Target, a YqgF/RNase H-like domain-containing protein from flowering plants (Mesangiospermae): MKYVRPLMLFRDLTKRDALEHGRLLGLDVGDKYVGLAVSDPDNKIACPLSVLLRKKTTMDLMAQDFQKMISEFSLAGFIVGYPFDRLRNNPDAMQVKIFIDDLCKTGKLEGVKYTFWDECFTSKNVELLIKPLNLLPAVSKTIIDKFAAVGILQGYLDYFNRRPELGET

Starting binder, a nanobody (VHH): DVQLVESGGGLVQAGGSLRLSCAASGFTVYTSIMYWGRQAPGKGREWVSGIFAFGGGPAYASSVKGRFTISRDNAKNTLYLQMNNLKPEDTALYYCAKRSPSPTAYDYWGQGTQVTVSS

Co-folded model of the target and the binder:
């Protein structure tokens, strides 16, 4: 996998032809679970996709699932939630980097672009974006608690879509 | 075209078991958010169980947790609901659904299969 800065990944999207417009995958990396969101084809709206179990013994299977997601959605890159805490040695930030390193070690995601996005820049309307899942209220609350990936991806999309001048050099 | 065809319903005594099937066509079950709902006579729709794309989930309503098991067979592109220890209050029309990938679009539903649990 190849780290790129948030702006550079956005510029890659805005320079593509409309017919080859890549989509984005948002990741909320937790200790036990990885929440996933995918952008719509126009890269305007983040939609829930999945919540995967995180186990070191199954990282190869997860990398295969990411390969399938890249193919299914024509993904241009991953937006990985990152707690940019000013405190040194933040354990939550270290777990995200460990996850990325474990994915890299599988060898299945060579050249896949990713960036980090501050979880504090999430969309204020995350609840409204999750409601259209057509899930009953009890399950919707449980799913909302685990779908921070929608907020992460939507925050990235909102930030750069409001600033189209950043895609033009 | 998206199609969902439920089967496996019927009449069963309380404490019995049934396995519902949902044959899907026009899309891939594994890459979709899928769920089961039910509607009892004279009542609103109730979400029963769901499964996320790419092996995520499962999730269950509290009324069925521990008794029902959602699963899928990717080779057959089919969703299942194993229902054990059935109760009269489980009597309903059971339908499977595919979540729309767009937050503004309606989900896809099948016609449903009737489950009747006698006391």
């Amino acid at each position: 996998m190849k780290y790129v800065r948030p702006l550079m990944l956005f510029r890659d999207l805005t320079k593509r032809d409309a017919l080859e417009h890549g989509r984005l995958l948002g990741l909320d990396v937790g200790d036990k679970y990885v929440g996933l969101a995918v952008s719509d084809p126009d890269n305007k709206i983040a939609c829930p996709l999945s919540v995967l179990l995180r186990k070191k013994t199954t990282m190869d299977l997860m990398a295969q699932d990411f390969q399938k997601m890249i193919s299914e959605f024509s993904l241009a890159g991953f937006i990985v939630g990152y707690p940019f805490d000013r405190l040194r040695n933040n354990p939550d930030a270290m777990q995200v980097k460990i996850f990325i390193d474990d994915l890299c070690k599988t060898g299945k995601l060579e050249g896949v672009k990713y960036t980090f996005w501050d979880e504090c820049f999430t969309s204020k309307n995350v609840e409204l974006l999750i409601k259209p899942l057509n899930l009953l209220p009890a399950v919707s609350k449980t799913i909302i608690d685990k779908f921070a990936a929608v907020g992460i991806l939507q925050g990235y999309l909102d930030y750069f879509n409001r600033r189209p001048e950043l895609g033009e050099t | 075209d998206v199609q969902l065809v439920e089967s496996g319903g019927g009449l069963v005594q309380a404490g019995g078991s049934l396995r519902l099937s949902c044959a899907a066509s026009g899309f891939t079950v594994y890459t979709s958010i899928m769920y089961w709902g039910r509607q009892a006579p004279g009542k609103g729709r109730e979400w029963v169980s769901g499964i996320f794309a790419f092996g995520g989930g499962p999730a269950y309503a509290s009324s069925v947790k521990g008794r029902f098991t959602i699963s899928r067979d990717n080779a057959k592109n089919t969703l299942y609901l194993q229902m054990n220890n059935l109760k009269p209050e489980d009597t309903a029309l059971y339908y499977c659904a595919k979540r729309s990938p767009s937050p503004t679009a309606y989900d896809y539903w099948g016609q449903g299969t009737q489950v009747t649990v006698s006391s």

The site spans a target strand around L49 and S50, a helix carrying D65, K68, M69, E72 and F73, and a largely hydrophobic stretch around L133 and L136. The binder meets it with all three CDR loops and framework residue W47. Numbering is sequential along each chain and follows no antibody scheme.

All structures and binding effects here are computed, and none is a laboratory measurement. Each mutant is built on and compared with the reference, the best design so far, which at first is the starting binder.

## Mutant 1: F52D

What happens when aspartate replaces F52 in the binder's CDR2?

Prediction: The modelled interface deteriorates sharply. F52 rests against target S50 and F147, whereas the mutant cannot be placed reliably on the target. Trading a ring for a small charged group probably leaves this patch poorly covered.

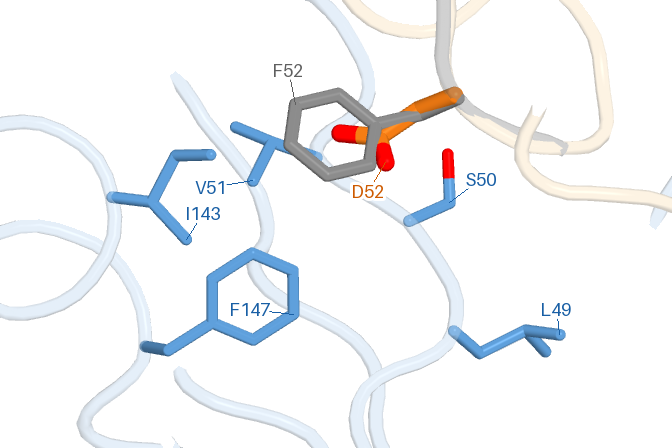
F52D laid onto the reference pose near target S50 and F147, with the old side chain gray, the new one orange and target residues blue. These views use one predicted model apiece and draw its polar contacts as dashes; some don't hold up in repeat predictions, and the text doesn't count them.

## Mutant 2: R99E

Does reversing a CDR3 charge with R99E matter?

Prediction: The modelled interface is about as good as before, so the reference stays. R99 lies against target L133, while E99 only grazes P48 and L135. The pose shifts, with binder F52 gaining target V51 and binder F54 trading D65 for E72. Charge seems unimportant at position 99.

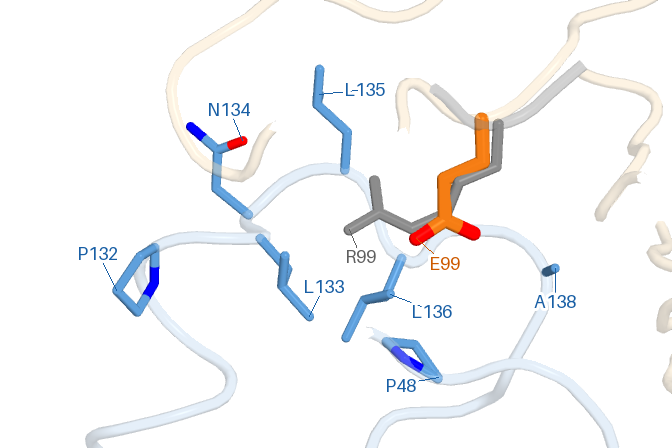
R99E with target P48, L133 and L135.

## Mutant 3: D107S

How does the binder respond to D107S, which removes an acid from CDR3?

Prediction: The modelled interface holds level, and the replacement is not kept. D107 hardly reaches target L133, and serine has no lasting partner. Binder G56 gains a backbone hydrogen bond to target S50, and binder P101 meets V38 and L49, without net benefit.

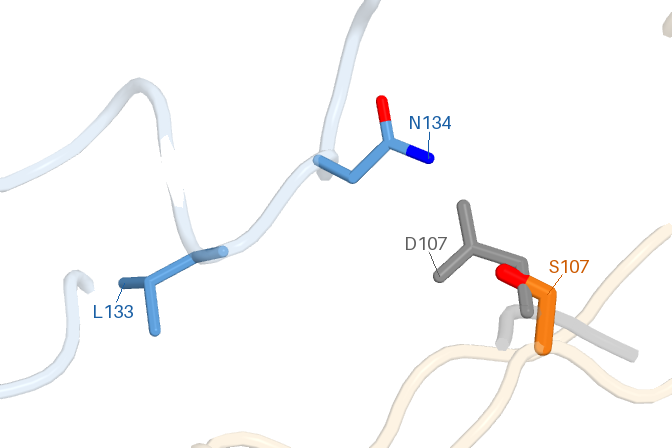
D107S beside target L133 and N134.

## Mutant 4: T31H+F54R

What follows from histidine at 31 in CDR1 together with arginine at 54 in CDR2?

Prediction: The modelled interface deteriorates severely, and no dependable pose emerges. In the reference, T31 touches target E72, and F54 nestles among L49, D65, K68, M69 and F73. Arginine may suit that partly hydrophobic pocket badly, but the two replacements cannot be judged separately.

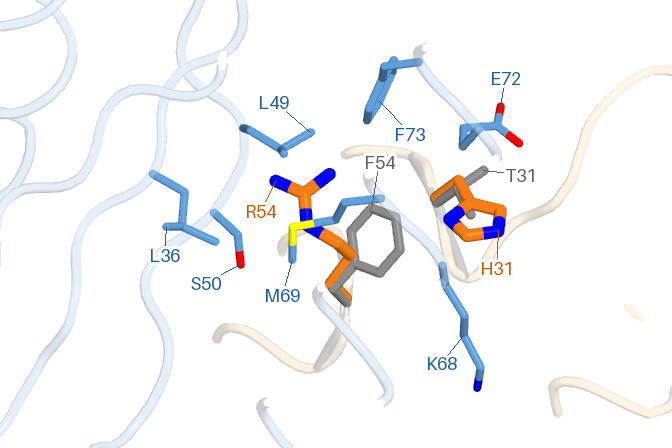
T31H+F54R laid onto the reference pose near target L49, M69, E72 and F73.

## Mutant 5: F52R

How does a positive charge fare at binder position 52?

Prediction: With F52R the modelled interface deteriorates greatly. The ring's contacts with target S50 and F147 give way to an uncertain placement of the whole binder. Since both charges fare badly, this position appears to need an uncharged, perhaps aromatic, side chain.

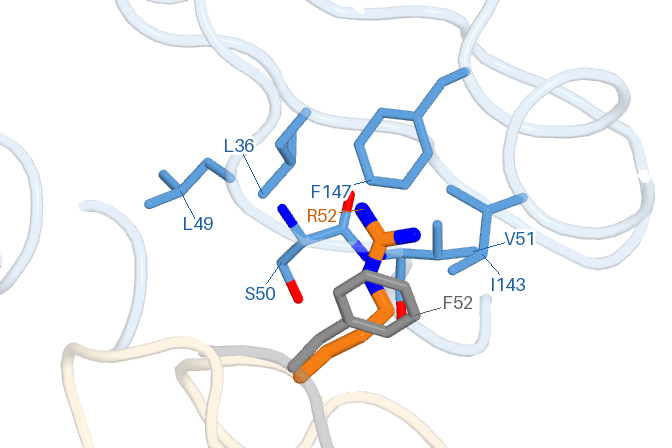
F52R laid onto the reference pose near target S50, V51 and F147.

## Mutant 6: F52Y+P101L

What comes of pairing tyrosine at 52 in CDR2 with leucine at 101 in CDR3?

Prediction: The modelled interface improves, and both replacements enter the reference. In a shifted pose, Y52 retains the contacts with target S50 and F147. P101 only brushed target C47, whereas L101 settles against F73. Added hydrophobic contact is a plausible reason, though neither replacement is tested alone.

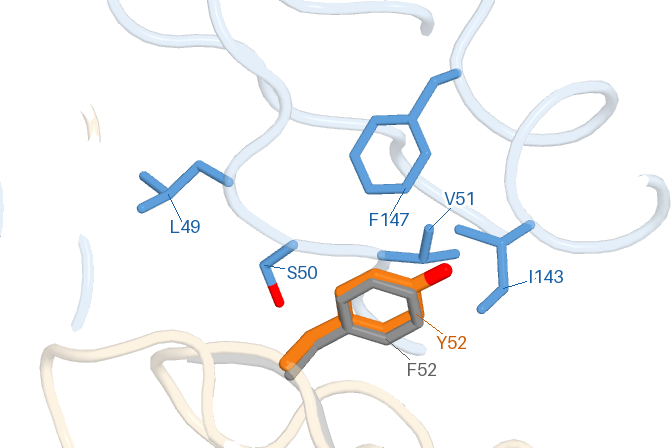
F52Y among target L49, S50, V51 and F147.

## Mutant 7: R99A

What does trimming CDR3's R99 to alanine do?

Prediction: The modelled interface neither improves nor deteriorates appreciably, and R99 stays. In this reference the arginine merely skims target N134, and alanine finds no steady contact. As the pose moves, binder P103 gains target P132 and binder Y30 loses its packing against D65. Again, position 99 seems to contribute little.

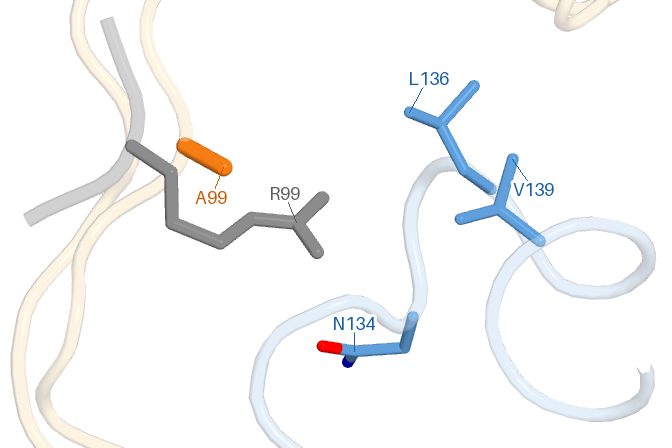
R99A near target N134, L136 and V139.

## Mutant 8: Y35F+F54I

What if CDR1's Y35 loses its hydroxyl while CDR2's F54 becomes isoleucine?

Prediction: The modelled interface deteriorates. Neither residue at 35 holds a steady target contact. I54 keeps target D65 and M69 and adds L52, but lacks the ring's contacts with L49, K68 and F73. The pose shifts, and binder Y30 picks up K68. A less well filled pocket could explain the result, although Y35F may also contribute.

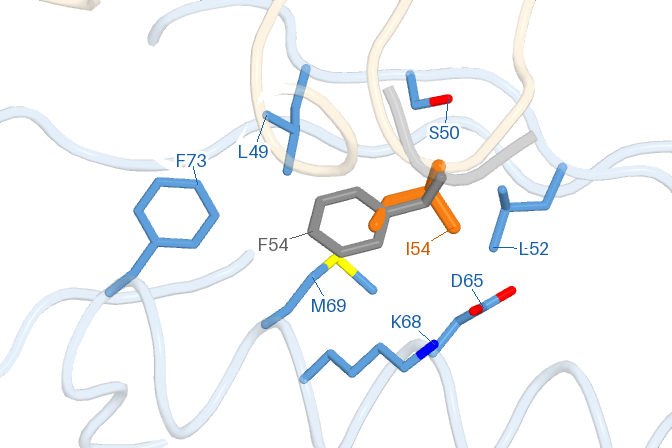
F54I among target L49, L52, D65, M69 and F73.

## Mutant 9: A53H

How does histidine compare with alanine at 53 in CDR2?

Prediction: The modelled interface deteriorates drastically, leaving no trustworthy pose. A53 sits against target L49, and its backbone hydrogen-bonds to the L49 backbone and to S50. So close an approach probably leaves no room for a ring.

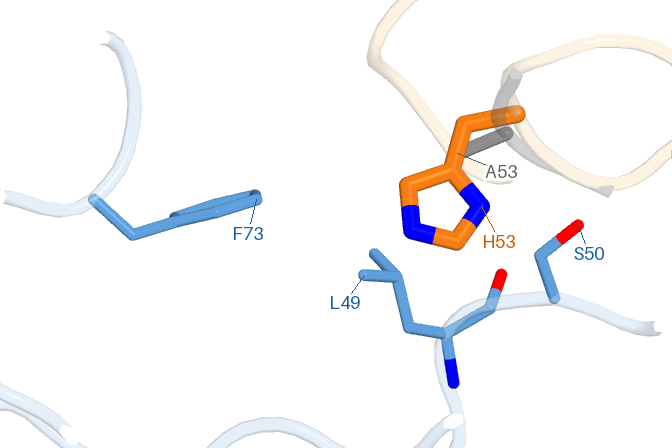
A53H laid onto the reference pose beside target L49, S50 and F73.

## Mutant 10: G56A

What is the effect of adding a methyl group to CDR2 with G56A?

Prediction: It makes the modelled interface deteriorate. Both glycine and alanine only skim target S50 and V51. However, the pose shifts, binder Y52 leaves S50, and binder A53 loses its backbone bond with L49. Glycine may permit a loop shape that keeps these neighbors on the strand.

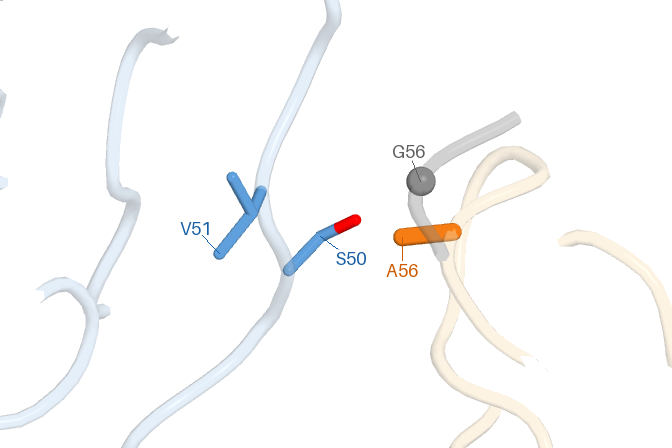
G56A next to target S50 and V51.

## Mutant 11: T31K

Does lysine in place of CDR1's T31 make a difference?

Prediction: Overall the modelled interface is little changed, and T31 is retained. Lysine keeps the contact with target E72 and adds a salt bridge to it. In the shifted pose, binder P103 gains target C47, but binder Y30 and F54 stop packing against D65. The gains and losses may cancel.

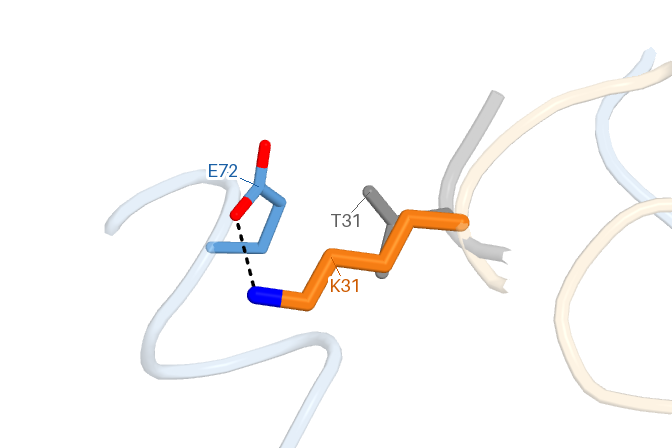
T31K with target E72.

## Mutant 12: Y30R

What happens when arginine takes over from Y30 in CDR1?

Prediction: The modelled interface deteriorates. Y30 both lies against target D65 and hydrogen-bonds to it. Arginine forms a salt bridge with D65 but comes close to the positive K68, while binder F54 loses L49 and F73. Repulsion and poorer packing probably outweigh the new ion pair.

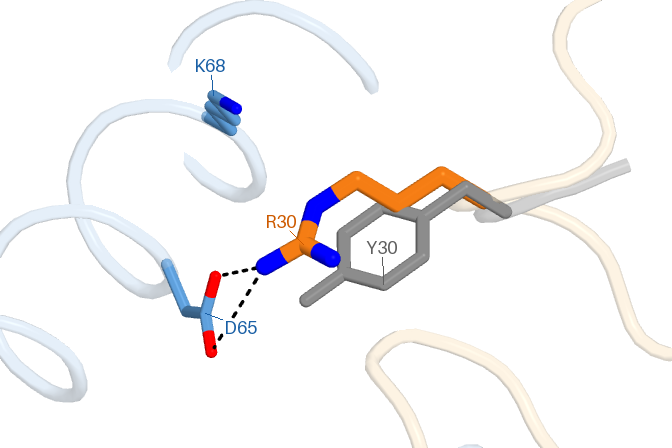
Y30R beside target D65 and K68.

## Mutant 13: T31R+L101R

How does the binder fare with arginines at 31 in CDR1 and 101 in CDR3?

Prediction: The modelled interface deteriorates steeply. The reference sets T31 against target E72 and L101 against F73, but the mutant has no reliable pose. Given that lysine is tolerated at 31, a charge replacing the hydrophobic L101 is a reasonable suspect, though this pair cannot establish it.

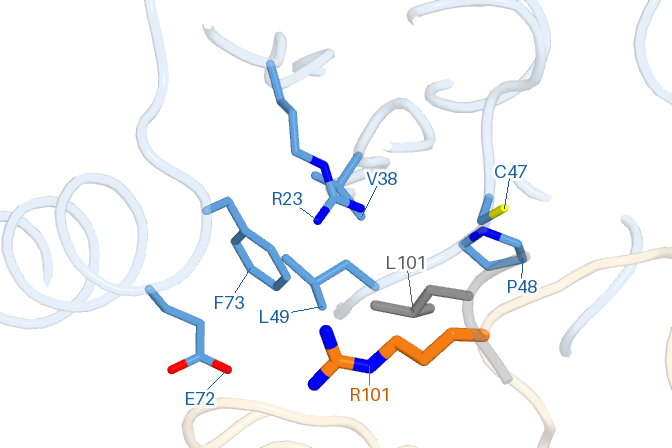
L101R laid onto the reference pose near target V38, C47, L49 and F73.

## Mutant 14: G57L

What results from putting leucine in place of G57 in CDR2?

Prediction: The modelled interface improves greatly, making this mutant the reference. Glycine scarcely reached target V51. Leucine presses against Y33 and V51, and its backbone hydrogen-bonds to that of V51, while binder F54 gains E72. The side chain likely covers hydrophobic surface and helps CDR2 pair further along the target strand.

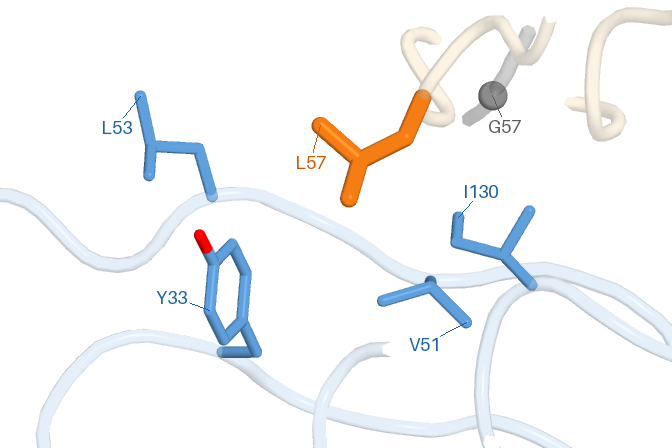
G57L among target Y33, V51, L53 and I130.

## Mutant 15: I33V

Does shortening the binder's I33, in CDR1, to valine matter?

Prediction: The modelled interface deteriorates by a wide margin. Both isoleucine and valine contact target L49, so the contacts do not explain the loss.

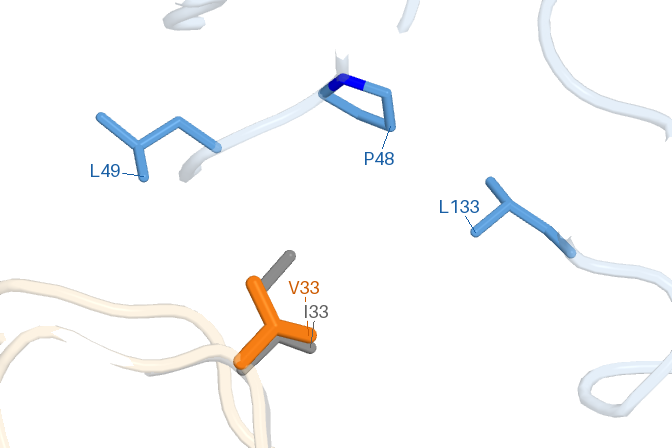
I33V near target P48, L49 and L133.

## Mutant 16: I33W

What about the much larger tryptophan at binder position 33?

Prediction: Here too the modelled interface deteriorates heavily. W33 meets target P48 instead of L49, binder A53 loses its backbone bond with L49, and binder F54 leaves D65. New contacts from binder W47, Y52 and R99 to target V139, F147 and L133, respectively, do not compensate. With smaller and larger residues both disfavored, the position may require isoleucine's particular shape.

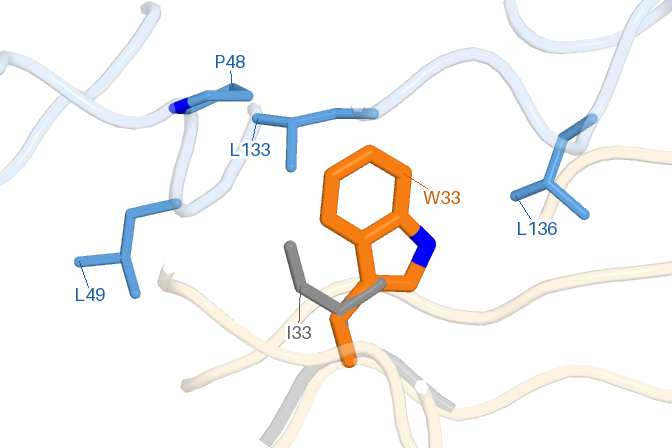
I33W near target P48, L49, L133 and L136.

## The resulting design

The best design is mutant 14, which carries F52Y+P101L+G57L and has a far better modelled interface than the starting binder.

Its sequence: DVQLVESGGGLVQAGGSLRLSCAASGFTVYTSIMYWGRQAPGKGREWVSGIYAFGGLPAYASSVKGRFTISRDNAKNTLYLQMNNLKPEDTALYYCAKRSLSPTAYDYWGQGTQVTVSS

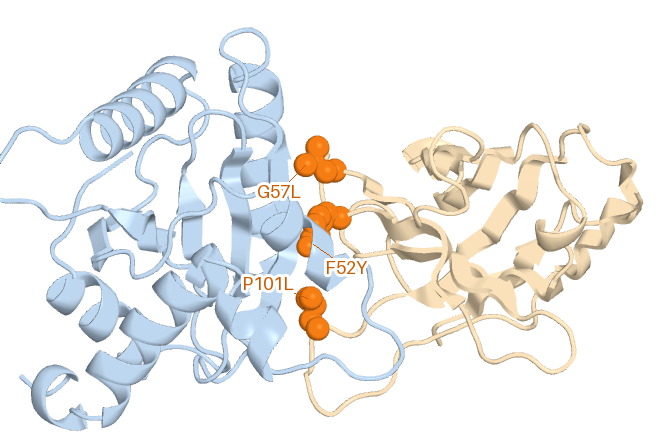
The whole final complex, with the target pale blue, the binder pale orange and the side chains that differ from the start as orange spheres.

## What this target wants

The predictions favor a CDR2 that pairs its backbone with the target strand at L49 and V51. That means a small residue at binder position 53, glycine at 56, and leucine at 57 to cover target Y33 and V51. They also favor aromatic rings at 52 and 54. In the final model, binder Y52 lies against target L49, S50, V51 and L133 and hydrogen-bonds to the L129 backbone, while binder F54 fills the space between L49 and the helix bearing M69 and F73.

Around this core, the preferred binder residues are tyrosine at 30 for target D65, isoleucine at 33 for L49, and leucine at 101 for F73. The evidence for F54, for L101 and for tyrosine over phenylalanine at 52 comes only from paired replacements.

The predictions argue against charge at 52, and possibly at 54 and 101, as well as arginine at 30, added bulk at 53 or 56, and resizing 33. Positions 31, 99 and 107 tolerate the single replacements tried, but even a new salt bridge to target E72 brings no predicted gain.